# Fitting a Nanobody to an Arginine-Rimmed Hydrophobic Face of a Polyketide Cyclase

The target is a polyketide cyclase from Aeromicrobium, or possibly one domain of it. The chosen site poses a mixed chemical problem. Its strands present a broad greasy surface of tryptophan, phenylalanine, proline and leucine, and arginines are scattered among them. A binder must cover the greasy part with side chains of fitting size and also find something useful to do with the positive charge. The binder here is a nanobody, a single antibody domain that reaches its target mainly through three loops, CDR1, CDR2 and CDR3.

All that follows, structures and effects alike, is computed by a structural model: likely, but not verified by experiment.

Target sequence: MGQPPLESTTRISATPDEVWAAVSDVKAMPRRSPELVGMWLFGKPKVGRRGINLNRRKGFVWPTFSRVVQWKPPANDNGRGVFRFHVWPTNVDWSYEIEPADGGTRLTERRTALPNPSPSVRWTARLALGGADAHDAELCDGMDRTLAAIKSEIENVAQR

Starting nanobody sequence: QVQLVETGGGLVQPGGSLRLSCAASGFIPNAPLIGWARQVPGKGLEWVSYILLQDIIVYQDSVKGRFTISRDNAKSTVYLQMNSLKPEDTAVYYCATFEDDEETDGFFLSWGQGTQVTVSS

Modelled complex:
Amino acid sequence: MGQPPLESTTRISATPDEVWAAVSDVKAMPRRSPELVGMWLFGKPKVGRRGINLNRRKGFVWPTFSRVVQWKPPANDNGRGVFRFHVWPTNVDWSYEIEPADGGTRLTERRTALPNPSPSVRWTARLALGGADAHDAELCDGMDRTLAAIKSEIENVAQR
Amino acid sequence: QVQLVETGGGLVQPGGSLRLSCAASGFIPNAPLIGWARQVPGKGLEWVSYILLQDIIVYQDSVKGRFTISRDNAKSTVYLQMNSLKPEDTAVYYCATFEDDEETDGFFLSWGQGTQVTVSS
């Protein structure tokens, strides 16, 4: 059985489309997320697009692989948007979920661990993590900081 | 499916050098990652050095400056030159690469049987 999702939510004084432009720019994520050194997709974003991430924590650097599983711009759904990708070997989904809210946009970052990892995922998870696992509290703190960085970037541009 | 064979391990004194080789018997040239991990006694598995996206070279902090990864695509071979070896470097060293997982539409690591490196005073 998988663990409950971790999530963090913030309100941004910008339109859903402006928030989407920021969160869907994956090459910008390393400057926003404290444990992400690099993030690359192997082509234009779309469902099924694969990519690679380079992670750092406590002196360890390790790769993970990704696949885009949802790509739903808010322009196509009354201001509601979703960018979701699956990550190996950890067997988790990460998502950015956008909703209109009074005076702006609500942005939620969510981590959903999938149940019953495949045998190949169990073997590679030990290798991919470099012998260290993140504690849930550390993950939530990192998610909060990622959202704060995104909010600041968007709102500083709008104020200029 | 790629088969990987590591060679070049052995017993060496502290301060010595070894060169590990990883011969791939299949497809390598566009692998998103190929490199080296090690199983340290009592500590589990850890990445040592790897090549991402053909050109990005990463080293674990504890080996940077002492180890050099390289590859020869014509020979389908990846090397790890290990200099200034320390007892802490004692481990089984594995070569690894990511492959497509045909059954899950995802990825998995392929890796070899490993080669023992022992650094003993």

Residues are numbered sequentially along each chain, so the nanobody numbers do not follow an antibody scheme. In the starting model, CDR1 and CDR2 cover the target's Trp40, Phe42, Leu54 and Pro63, while CDR3 brings acidic residues to Arg50 and Arg67 and aromatic ones to Phe65 and Trp88. Each trial modifies the current lead, which is at first the starting design, and a substitution is carried forward only if the modified binder is predicted to bind better.

## Trial 1: I56E and V58L

What I56E and V58L together are predicted to do to binding is weaken it, so the starting design remains the current lead. Both positions lie in CDR2. Ile56 packs against the target's Trp40, and Val58 against the target's Leu54 and Val61. After the change, the model places neither new side chain reliably. A charged glutamate is probably a poor partner for the greasy face of Trp40, but the pair cannot be separated here.

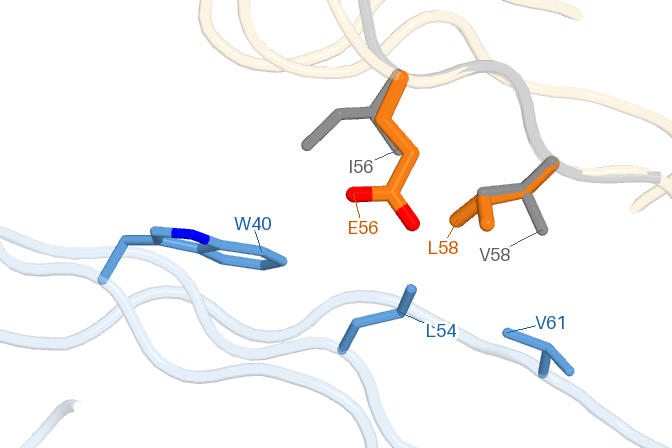
I56E and V58L laid onto the earlier design's pose, with the old side chains in gray, the new ones in orange and the target's Trp40, Leu54 and Val61 in blue. Here and below, any dashes link polar atoms that lie close in one sampled model; the text counts only contacts that most of the models share.

## Trial 2: L33G and D101P

Versus the current lead, the binder with L33G and D101P is predicted to bind far worse, and neither substitution is kept. Leu33, in CDR1, packs on the target's Pro63, whereas Asp101, in CDR3, makes only slight contact with the target's Ser120. Neither replacement settles into a dependable position. Glycine has no side chain with which to cover Pro63, which may account for part of the loss, though the share due to D101P remains unknown.

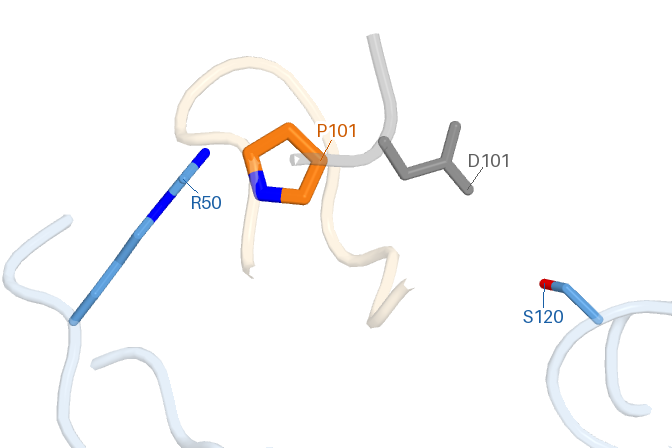
D101P laid onto the earlier design's pose, near the target's Arg50 and Ser120.

## Trial 3: D105G

With D105G included, the binder is expected to track the current lead closely, and the lead stays unchanged. Asp105, in CDR3, forms salt bridges with the target's Arg50 and Arg67. Gly105 gives up both, keeping only a hydrogen bond from its own backbone to Arg50, while Leu52 in CDR2 gains packing on the target's Ile52. The loss of two charge pairs without a predicted penalty suggests that a negative charge at this position is not essential.

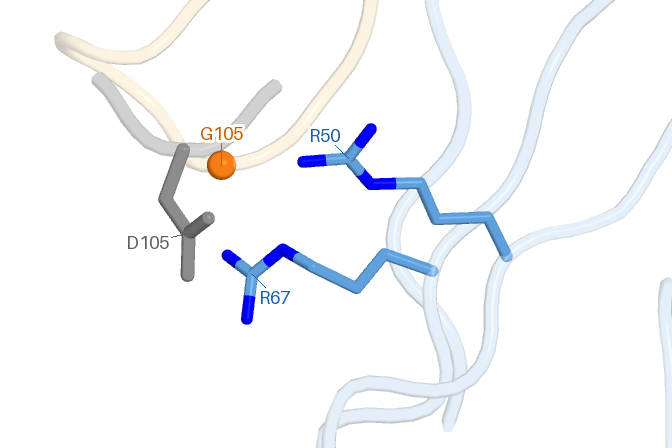
D105G beside the target's Arg50 and Arg67.

## Trial 4: F98V

F98V, applied to this binder, is predicted to yield a tighter binder of the target, and it enters the current lead. Phe98 sits at the start of CDR3 and packs on the target's Phe65. The smaller Val98 still reaches Phe65 and also touches Trp88. Elsewhere, Leu33 gains contact with Phe65, Leu52 with Ile52, and the binder's Asp61 forms a salt bridge with the target's Arg56. A plausible reading is that a less bulky side chain lets the neighboring residues pack more closely.

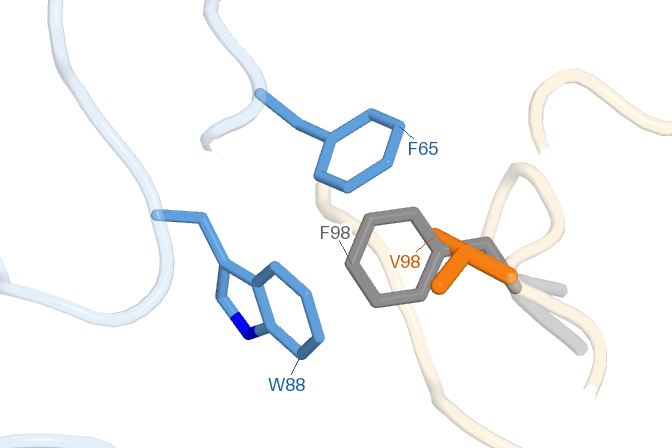
F98V beside the target's Phe65 and Trp88.

## Trial 5: L52D

The change is L52D, and its modelled effect on the binder's hold on the target is much looser; the current lead stands. Leu52, in CDR2, packs on the target's Ile52 and Leu54. Asp52 finds no reliable place among them. The likely reason is polarity: a charged carboxylate gains little from aliphatic neighbors and gives up its contact with water to sit beside them.

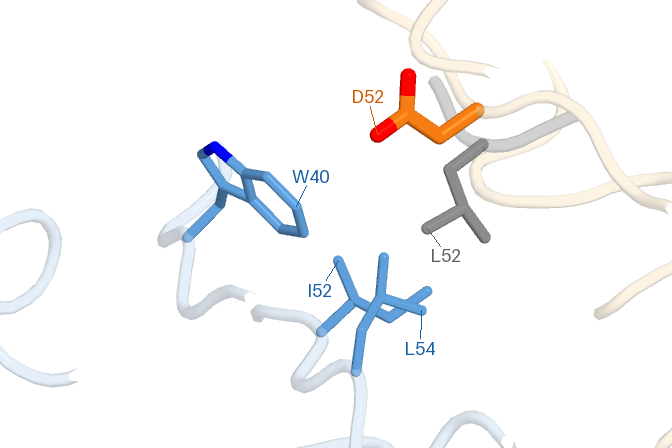
L52D near the target's Trp40, Ile52 and Leu54.

## Trial 6: L52V

L52V on this binder is predicted to leave binding about where the current lead has it, so Leu52 is retained. Val52 keeps the contact with the target's Ile52 but no longer reaches Leu54. Gln60 of the binder gains packing on the target's Phe60, while Tyr50 loses its contact with Leu54 and Asp61 its salt bridge with Arg56. Valine is shorter than leucine but equally nonpolar, which may be why the position accepts it.

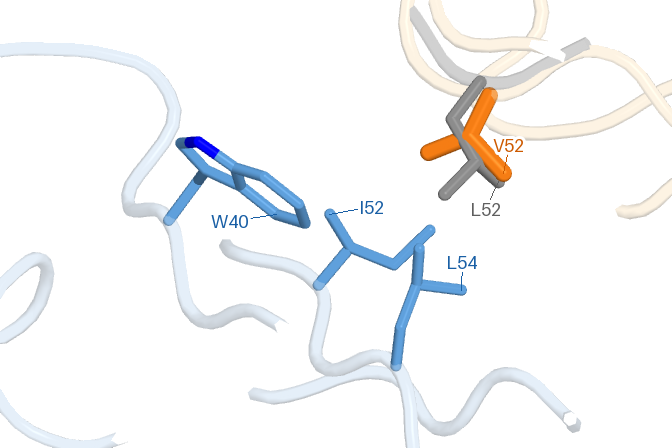
L52V near the target's Trp40, Ile52 and Leu54.

## Trial 7: F108L

What F108L is predicted to do to binding is leave it much as it is, and the current lead does not change. Phe108, in CDR3, only grazes the target's Trp88, and Leu108 only grazes Trp123. The salt bridge between the binder's Asp61 and the target's Arg56 also disappears from the model. With so little contact before or after, there is little for the substitution to alter directly.

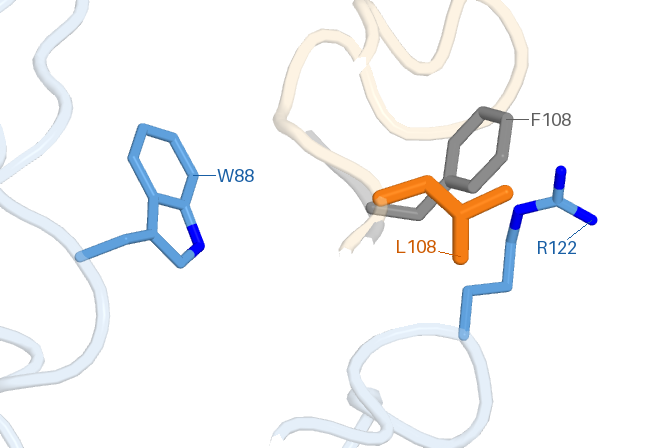
F108L near the target's Trp88 and Arg122.

## Trial 8: V58L

Versus the current lead, V58L alone is predicted to bind far worse, and Val58 stays. This CDR2 valine packs on the target's Leu54 and Val61, and the leucine that replaces it has no dependable position. Since both side chains are nonpolar, size is the likelier problem: the slightly larger leucine may not fit the space that valine fills.

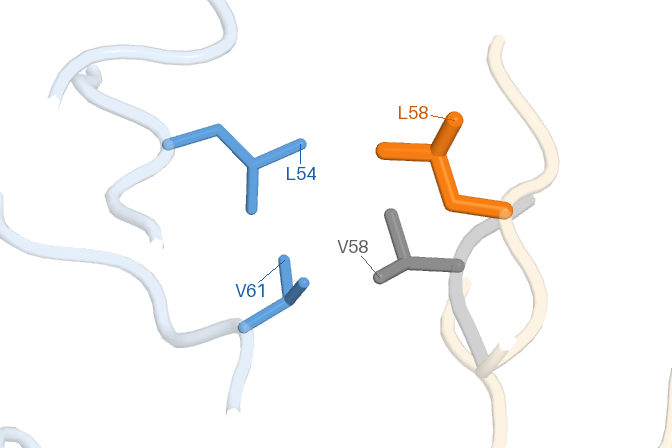
V58L near the target's Leu54 and Val61.

## Trial 9: G106P and F108L

As long as G106P and F108L are both included, the binder is expected to perform about as well as the current lead, and neither is adopted. Gly106, in CDR3, merely brushes the target's Arg50, whereas Pro106 packs on Trp88. Leu108 keeps no lasting contact. Around them the loop trades partners: Asp101 and Thr104 gain backbone hydrogen bonds to Arg50, while Asp105 loses its packing on Arg67 and its backbone hydrogen bond to that residue. These gains and losses may simply balance.

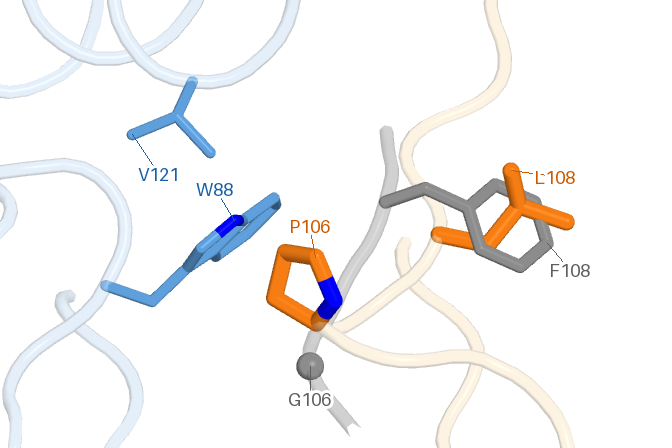
G106P and F108L near the target's Trp88 and Val121.

## Trial 10: L109I

L109I, applied to this binder, is predicted to yield one roughly equivalent to the current lead, which therefore stands. Leu109, late in CDR3, lightly touches the target's Trp88, Trp123, Thr124 and Leu127. Ile109 concentrates its contact on Thr124. The two side chains are isomers, equal in size and both nonpolar, so a small effect is unsurprising.

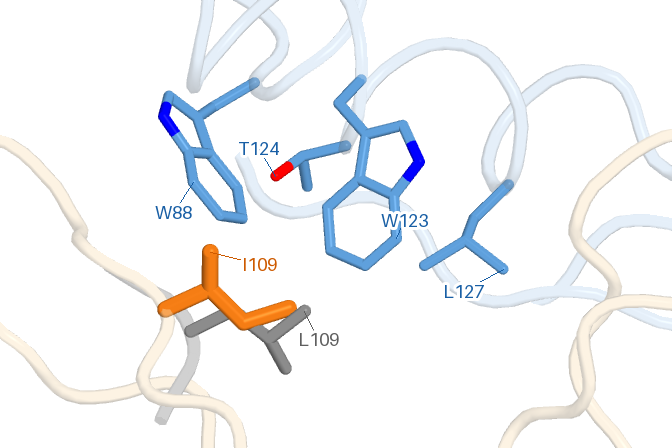
L109I among the target's Trp88, Trp123, Thr124 and Leu127.

## Trial 11: L33F and Y50S

The change is L33F with Y50S, and the computed effect on the binder's hold is much looser, so both are dropped. Leu33 packs on the target's Pro63 and Phe65. Tyr50, in CDR2, packs on Leu54 and Pro63, and its side chain hydrogen-bonds to the backbone of Val61. Neither Phe33 nor Ser50 is placed with confidence. Serine is too small to replace the tyrosine's aromatic surface, which may contribute, but this trial cannot divide the loss between the two.

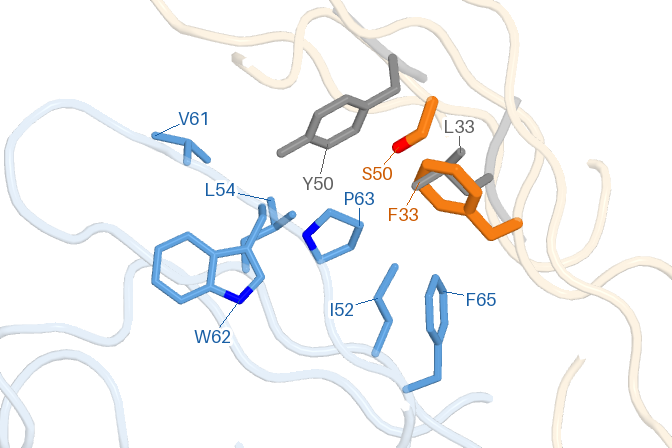
L33F and Y50S among the target's Ile52, Leu54, Val61, Trp62, Pro63 and Phe65.

## Trial 12: D105W

D105W on this binder is predicted to make it bind the target more tightly, and the substitution joins F98V in the current lead. Asp105 pairs with the target's Arg50 and packs on Arg67. Trp105 gives up the salt bridge, packs on Gly48 and Arg67, and keeps the backbone hydrogen bond to Arg67. Glu102 now forms a salt bridge with Arg50, and Gln60 packs on Phe60, though Asp100 loses its packing on Arg50. The broad aromatic ring probably covers more of the target than aspartate can, while a neighbor supplies the negative charge.

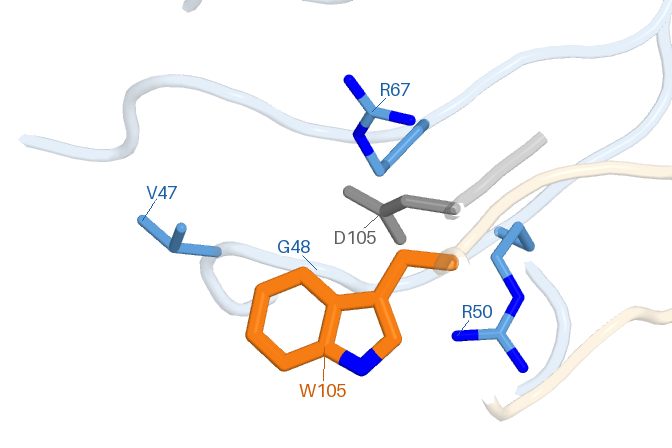
D105W near the target's Val47, Gly48, Arg50 and Arg67.

## Trial 13: F107R

What F107R is predicted to do to binding is change it very little, and Phe107 remains in the current lead. This CDR3 phenylalanine packs on the target's Phe42, Arg50, Phe65, Ser66 and Trp88; Arg107 keeps only Trp88. The whole pose shifts, however. Glu102 turns to Arg67 and Tyr50 hydrogen-bonds to the backbone of Trp62, while Pro32 loses Phe42 and Trp105 loses Gly48. New contacts may offset the lost ones, but with the pose moving, the contacts give no firm explanation.

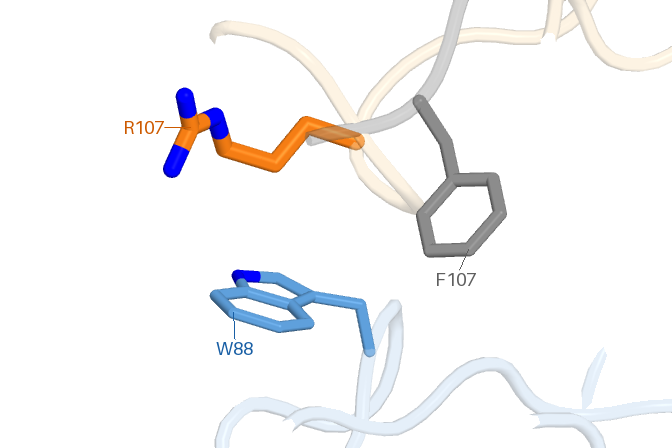
F107R beside the target's Trp88, with the old binder laid onto the new pose.

## Trial 14: G106W

Versus the current lead, G106W is predicted to bind worse, and Gly106 is kept. The glycine only skims the target's Arg50, Arg67 and Trp88, whereas Trp106 packs on His86 and Trp88, and Asp100 gains packing on Arg50. Against this, Pro32 and Phe107 both lose Phe42, and Leu52 loses Leu54. The bulky side chain may win its own contacts at the expense of others.

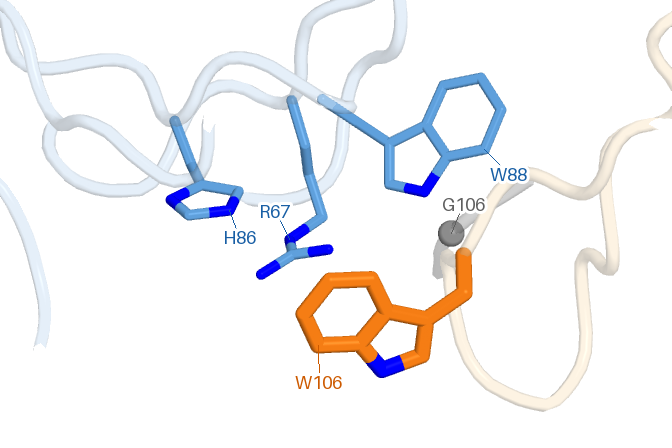
G106W near the target's Arg67, His86 and Trp88.

## Trial 15: L33F and E102D

With L33F and E102D included, the binder is expected to underperform the current lead, and both are set aside. Phe33 keeps Pro63 and Phe65 and adds the target's Ile52, but Asp102 loses the salt bridge that Glu102 makes with Arg50. The pose shifts, adding some contacts and removing others, including the salt bridge between Asp61 and Arg56. Aspartate carries the same charge as glutamate on a shorter side chain, so reach may matter, although the two substitutions are not separated.

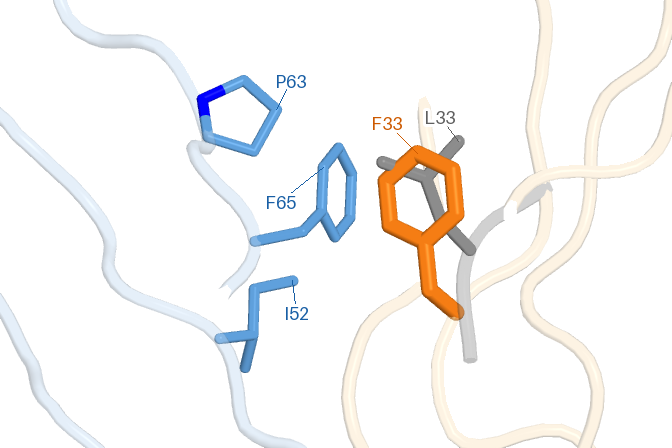
L33F near the target's Ile52, Pro63 and Phe65.

## Trial 16: P32V and Y50W

P32V and Y50W, applied together, are predicted to yield a tighter binder of the target, and both enter the current lead. Val32, in CDR1, packs on the target's Phe42 just as Pro32 does. Trp50 loses the tyrosine's side-chain hydrogen bond to Val61 but packs on Leu54, Val61, Trp62 and Pro63. In CDR3, Asp100 gains packing on Phe42 and Arg50, and Thr104 a backbone hydrogen bond to Ser120. Tryptophan's larger aromatic surface plausibly helps, yet the pair shares the credit.

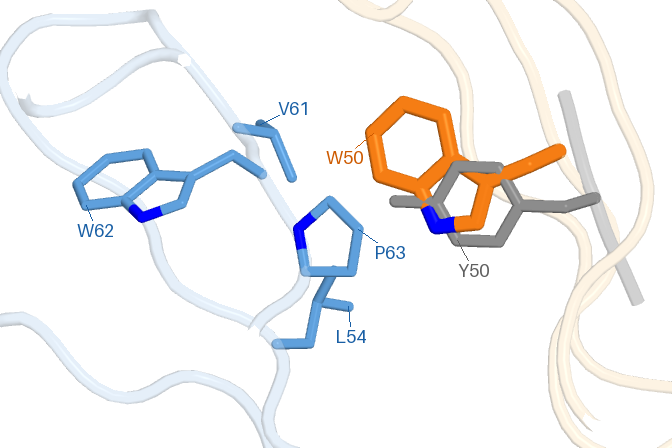
Y50W among the target's Leu54, Val61, Trp62 and Pro63.

## Trial 17: L33F

L33F alone is predicted to make this binder hold the target far more loosely, and Leu33 stays. The direct contacts do not explain this, since Phe33 still packs on the target's Pro63 and Phe65. The differences lie elsewhere: Glu102 loses its salt bridge with Arg50, Leu52 loses Trp40, and Trp47 loses Leu129. The larger ring may disturb its surroundings, but that is only an inference.

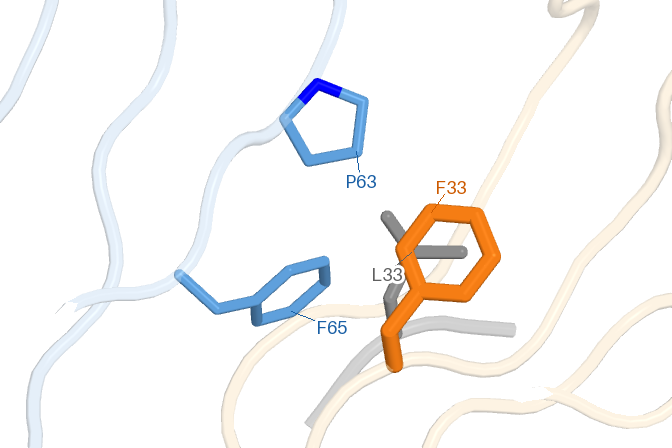
L33F beside the target's Pro63 and Phe65.

## The final design

The overall best is the lead formed in trial 16. It carries P32V, Y50W, F98V and D105W, and is predicted to bind far better than the starting design, with moderate confidence in its modelled interface.

Final nanobody sequence: QVQLVETGGGLVQPGGSLRLSCAASGFIPNAVLIGWARQVPGKGLEWVSWILLQDIIVYQDSVKGRFTISRDNAKSTVYLQMNSLKPEDTAVYYCATVEDDEETWGFFLSWGQGTQVTVSS

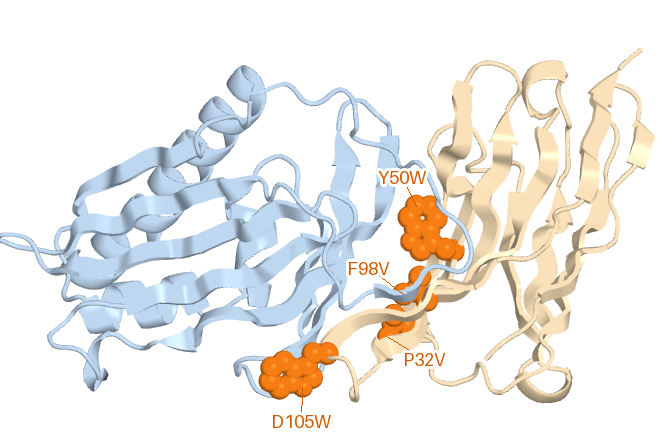
The whole final complex, with the target in pale blue, the binder in pale orange and the side chains that differ from the start as orange spheres.

## What this target wants from a binder

The predictions favor a nonpolar CDR1 and CDR2 surface whose side chains are closely matched in size. Position 52 accepts leucine or valine against the target's Ile52 but not aspartate. Position 58 favors valine, as leucine fares badly alone and in combination. Position 33 favors leucine: phenylalanine loses in all three of its trials, most tellingly alone, and glycine loses alongside D101P. At position 50 a large aromatic residue looks best, with tryptophan favored over tyrosine, though only in company with P32V. Glutamate at position 56 is a doubtful choice, tested only beside V58L.

CDR3 is more tolerant. Valine suits position 98 better than phenylalanine, and tryptophan suits position 105, where aspartate and glycine perform alike. Positions 107, 108 and 109 accept the changes tried, whereas position 106 is better left without a tryptophan. The target's Arg50 is worth meeting with an acidic residue, a role shared by Asp100 and Glu102 in the final model, but the charge need not come from position 105. The general advice is to fill the greasy surface with side chains that fit, to keep charge away from its aliphatic core, and not to assume that a larger side chain, or one more contact, means better binding.